User: What is the target, and how does the starting nanobody sit on it?
Target, a DUF1814-containing protein from Pseudomonadota, possibly just one domain: MAFRDTYRKQVALLVRVLPLIAEESCFALKGGTAINLFVRDMPRLSVAIDLTYAPVAPRAESLAAIDAAMKRIMARIQKAIPDAKINQAGSEGAITRLIVRQGGVQTKIEVTPVLRGCV
Nanobody: QVQLVESGGGLVQAGGSLRLSCAASRRTDGFLGMAWFRQAPGKEREFVAKILWSVGYTTYGDSVKGRFTISRDKGKNTVYLQMDSLKPEDTAVYYCAARDLFNLLRFGGSYDYWGQGTQVTVSS

Expert: All structures and binding outcomes here are predictions, with no affinity measurements behind them. Numbering is sequential along each chain. The binder's L32 and CDR2 lie against target helices, with K50 forming a salt bridge to target E23. In CDR3, L104 meets target L18, and F107 nestles among target I21, A22, E24, F27, L29 and L51.

User: With this design as the reference, what does R106Y do?

Expert: R106, in CDR3, has no lasting target contact. Computed binding goes down. The variant has no reliable pose, so the cause is unclear.

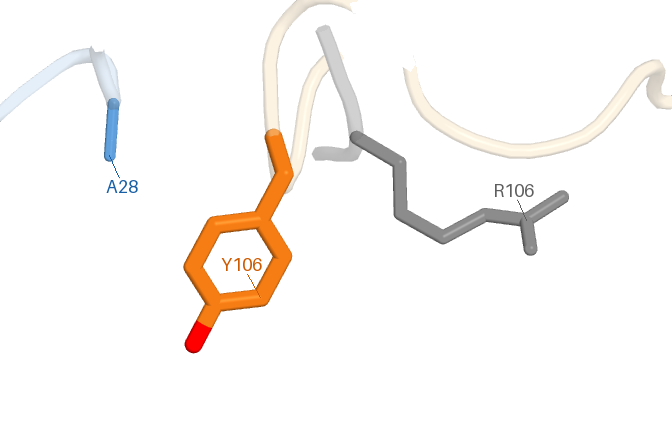
R106Y near target A28, with the old side chain gray, the new one orange and target residues blue. Here and below, any dashes link polar atoms that lie close in one sampled model; the discussion ignores those that don't recur across predictions.

User: What about Y57Q with L101I?

Expert: Y57, in CDR2, rests on target L20, R76, K79 and A80, while L101, in CDR3, grazes target V15 and P19. The pair comes out behind in the prediction, with uncertain placement. Losing the broad aromatic ring may hurt, but neither mutation is isolated.

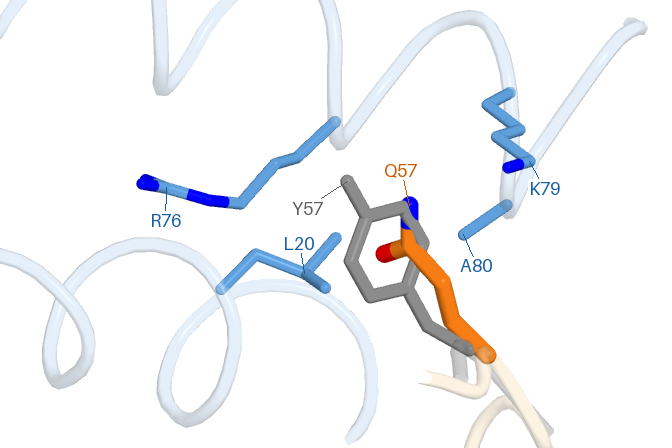
Y57Q with target L20, R76, K79 and A80.

User: And G33R?

Expert: G33, in CDR1, makes no steady contact. The mutation is predicted to boost binding greatly, and becomes the reference. R33 just reaches target E23, and L101 settles onto target V15, although Y57 leaves target L20 and A80. A positive charge near the glutamate plausibly helps.

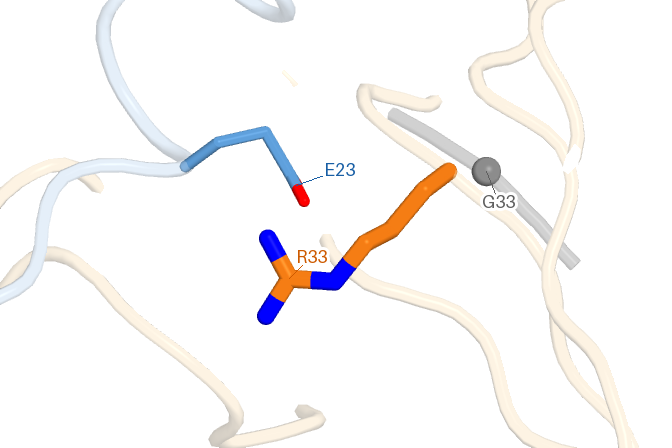
G33R with target E23.

User: How does R106Y fare on this background?

Expert: R106 still has no stable partner. Computed binding goes down sharply, and no dependable pose emerges to explain why.

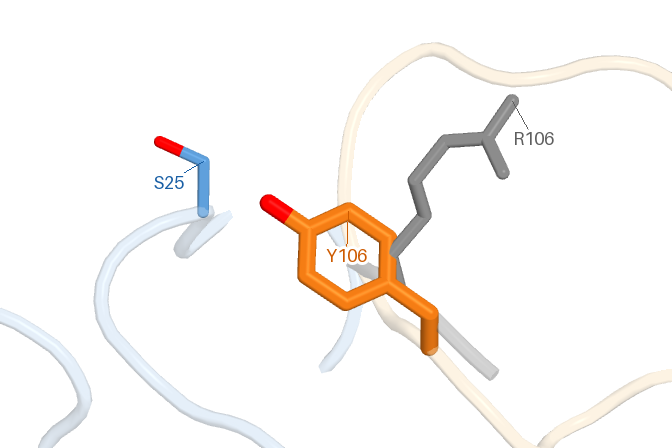
R106Y near target S25.

User: What happens with V55I?

Expert: V55, in CDR2, sits against target R16 and A80. The variant badly underperforms in silico. Its pose is unresolved, but there may be too little room for an extra carbon.

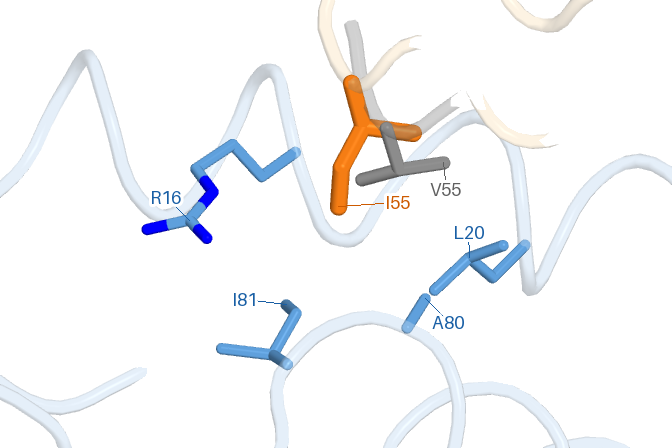
V55I with target R16, L20, A80 and I81.

User: And S54W?

Expert: S54, in CDR2, touches target V15 and hydrogen-bonds to its backbone. The mutation is predicted to diminish binding greatly. No trustworthy pose results; tryptophan probably sacrifices the hydroxyl's bond and crowds the helix.

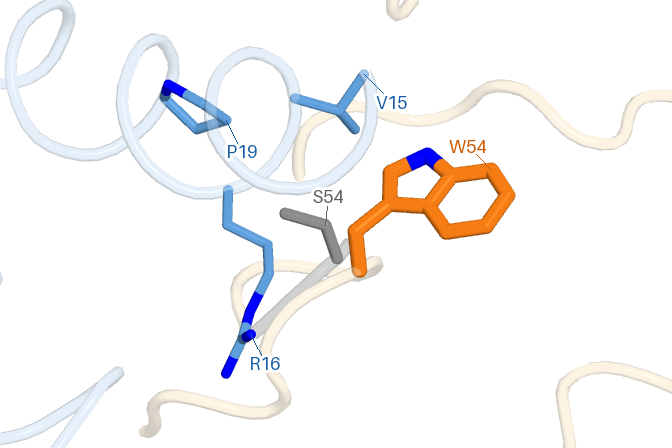
S54W with target V15, R16 and P19.

User: What about L105G together with R106Y?

Expert: Neither CDR3 residue holds the target steadily. The pair comes out ahead in the prediction and is the new reference. G105 bonds backbone to backbone with target L29, and Y106 lies on target A28 and A54. F102 gains target F38, while L104 gains target A22 and a backbone bond to target A34. Some contacts go, including G108's bond to target A22. Since R106Y alone loses ground, glycine's flexibility may let the loop seat the tyrosine, though L105G is untested by itself.

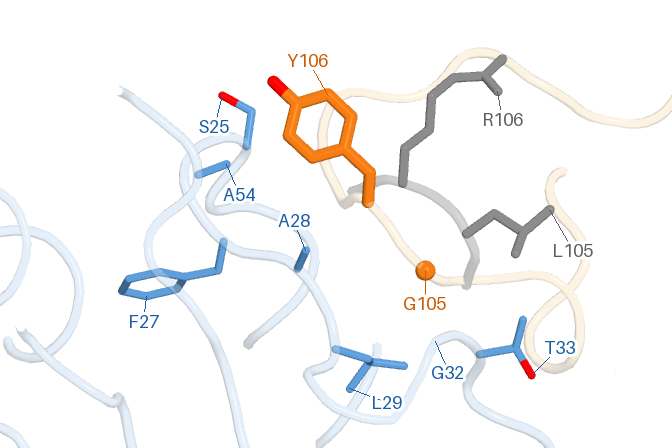
L105G and R106Y with target A28, L29 and A54.

User: How about G30S with Y106R?

Expert: G30, in CDR1, has no regular contact; Y106 covers target A28 and A54. Computed binding goes down steeply. S30 finds no partner, while R106 keeps both alanines and bonds to target S25's backbone. However, R33 loses the reference's salt bridge to target E23, and L104 loses target A22 and A34. Those losses may outweigh the new bond, and either mutation could be responsible.

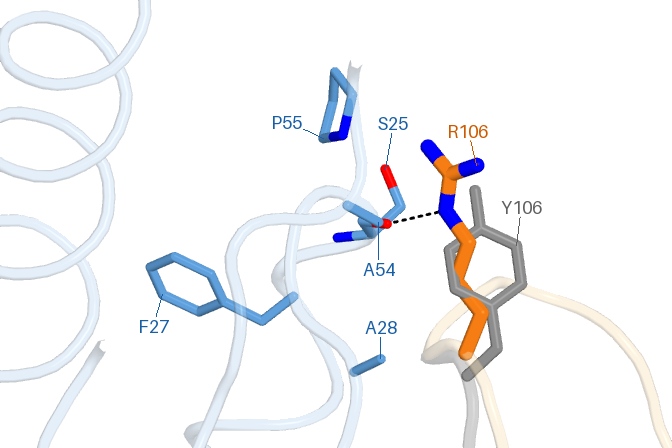
Y106R with target S25, A28 and A54.

User: And L101R with L104V?

Expert: L101 contacts target V15 and L18; L104 contacts target L18 and A22 and bonds to target A34's backbone. This variant falls far behind in the prediction, without a credible pose. A charge on a nonpolar patch, a shorter side chain at 104, or both could be the cause.

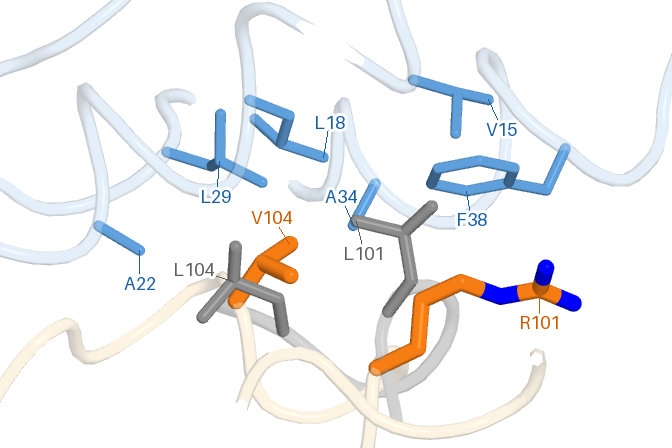
L101R and L104V with target V15, L18, A22 and A34.

User: What does F107P do?

Expert: F107 now touches target I21, A22, E24, S25, F27, A28, L29 and L51, and bonds to the backbone of F27. Proline is predicted to diminish binding severely. It only brushes target S25, and R33's salt bridge and L104's backbone bond disappear. Proline lacks both the aromatic ring and a backbone NH, which likely unseats the loop.

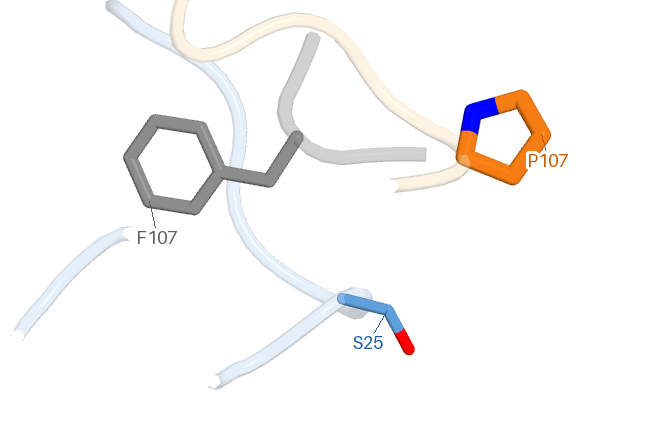
F107P near target S25, with the old binder laid onto the new pose.

User: And Y106M?

Expert: Y106 spans target A28 and A54. The variant underperforms in silico by a wide margin. M106 keeps only target A54, while F102 loses target I35 and L104 loses target A22 and A34. A flat ring seems to brace this loop better than a flexible chain.

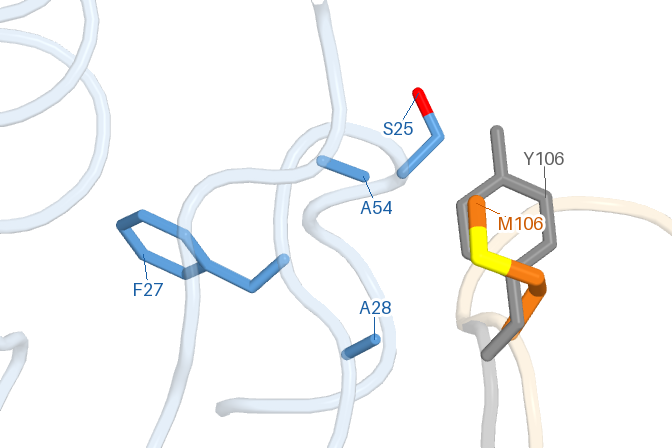
Y106M with target A28 and A54.

User: What about V55A with F102L?

Expert: V55 leans on target R16 and A80, and F102 on target I35 and F38. Computed binding goes down heavily, and the pose is uncertain. Both mutations shrink nonpolar side chains and may leave gaps, but their effects cannot be separated.

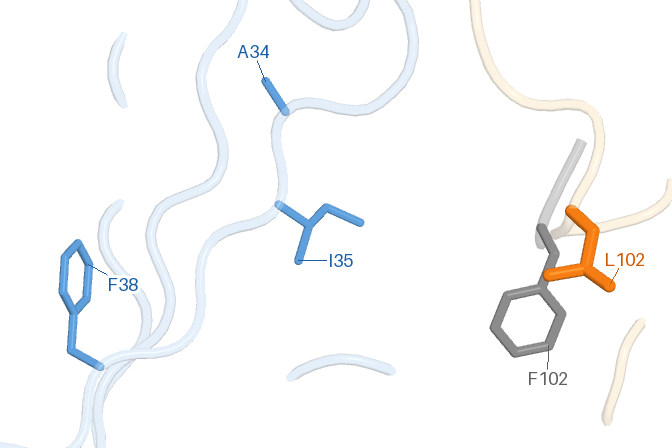
F102L with target A34, I35 and F38.

User: And K50E with G108A?

Expert: K50, in CDR2, pairs with target E23; G108, in CDR3, skims target S25. The variant comes out well behind in the prediction, with no settled pose. Repulsion between two glutamates is a plausible cause, though G108A may contribute.

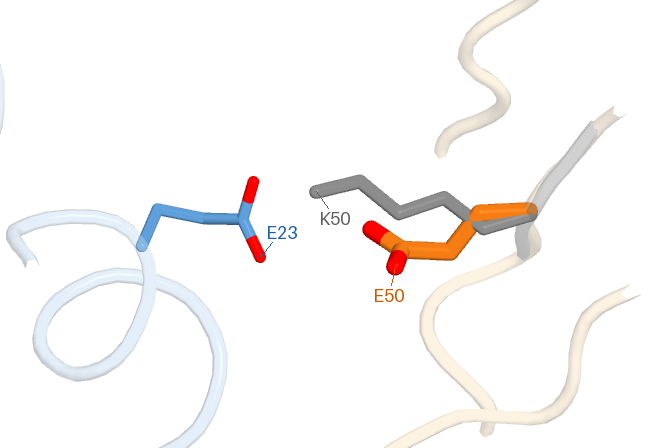
K50E with target E23, with the variant laid onto the earlier design's pose.

User: How does S54M fare?

Expert: S54 bonds to target V15's backbone and touches target V15 and R16. Computed binding goes down a long way. M54 retains only nonpolar contact with V15. As with tryptophan, the likely trouble is added bulk and a missing hydroxyl.

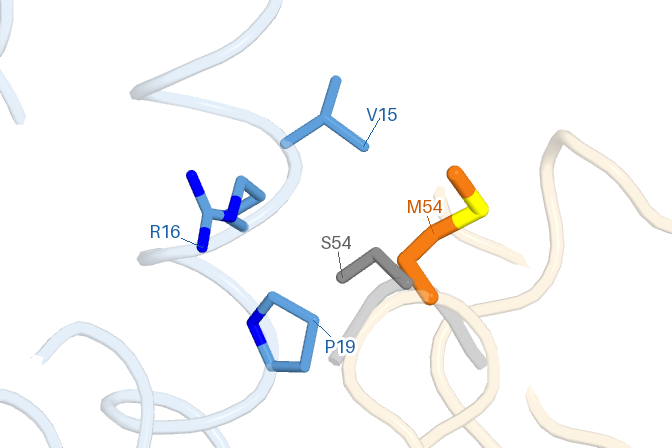
S54M with target V15, R16 and P19.

User: And L101M?

Expert: L101 rests against target V15 and L18. The variant outperforms the reference in silico and replaces it. M101 keeps both contacts and adds target F38; binder L32 gains target L18, while L104 loses target A22. Methionine's longer, unbranched chain probably fills this nonpolar patch better.

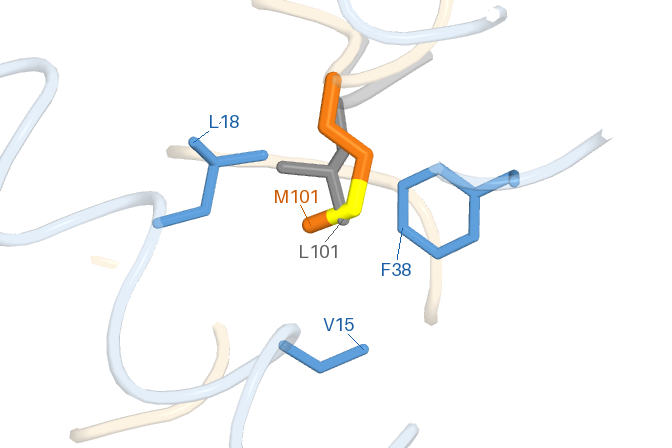
L101M with target V15, L18 and F38.

User: Which design is best overall?

Expert: The one carrying G33R, L101M, L105G and R106Y, which has a confident modelled interface and is far ahead of the start in predicted binding: QVQLVESGGGLVQAGGSLRLSCAASRRTDGFLRMAWFRQAPGKEREFVAKILWSVGYTTYGDSVKGRFTISRDKGKNTVYLQMDSLKPEDTAVYYCAARDMFNLGYFGGSYDYWGQGTQVTVSS

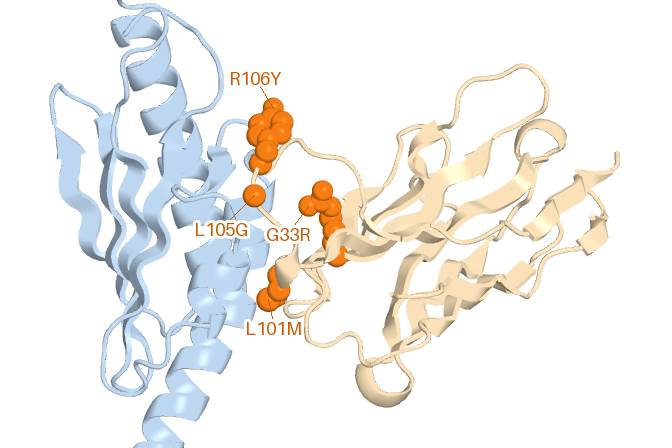
The final complex, with the target pale blue, the binder pale orange and side chains that differ from the start as orange spheres.

User: What does this target want from a binder?

Expert: The predictions favor positive charges, R33 and K50, around target E23, and nonpolar side chains, M101, F102 and L104, over target V15, L18, I35 and F38. They favor F107 in the site lined by target I21, F27, L29 and L51, and Y106 on target A28 and A54 when glycine precedes it. Backbone bonds to target F27, L29 and A34 appear to secure CDR3. In CDR2, the best design keeps a small hydroxyl at 54, valine at 55 and an aromatic ring at 57.

The predictions argue against larger side chains at 54 or 55, proline at 107, methionine at 106, and tyrosine at 106 beside L105. Negative charge at 50 and positive charge at 101 also look unfavorable, though each appears only alongside another mutation.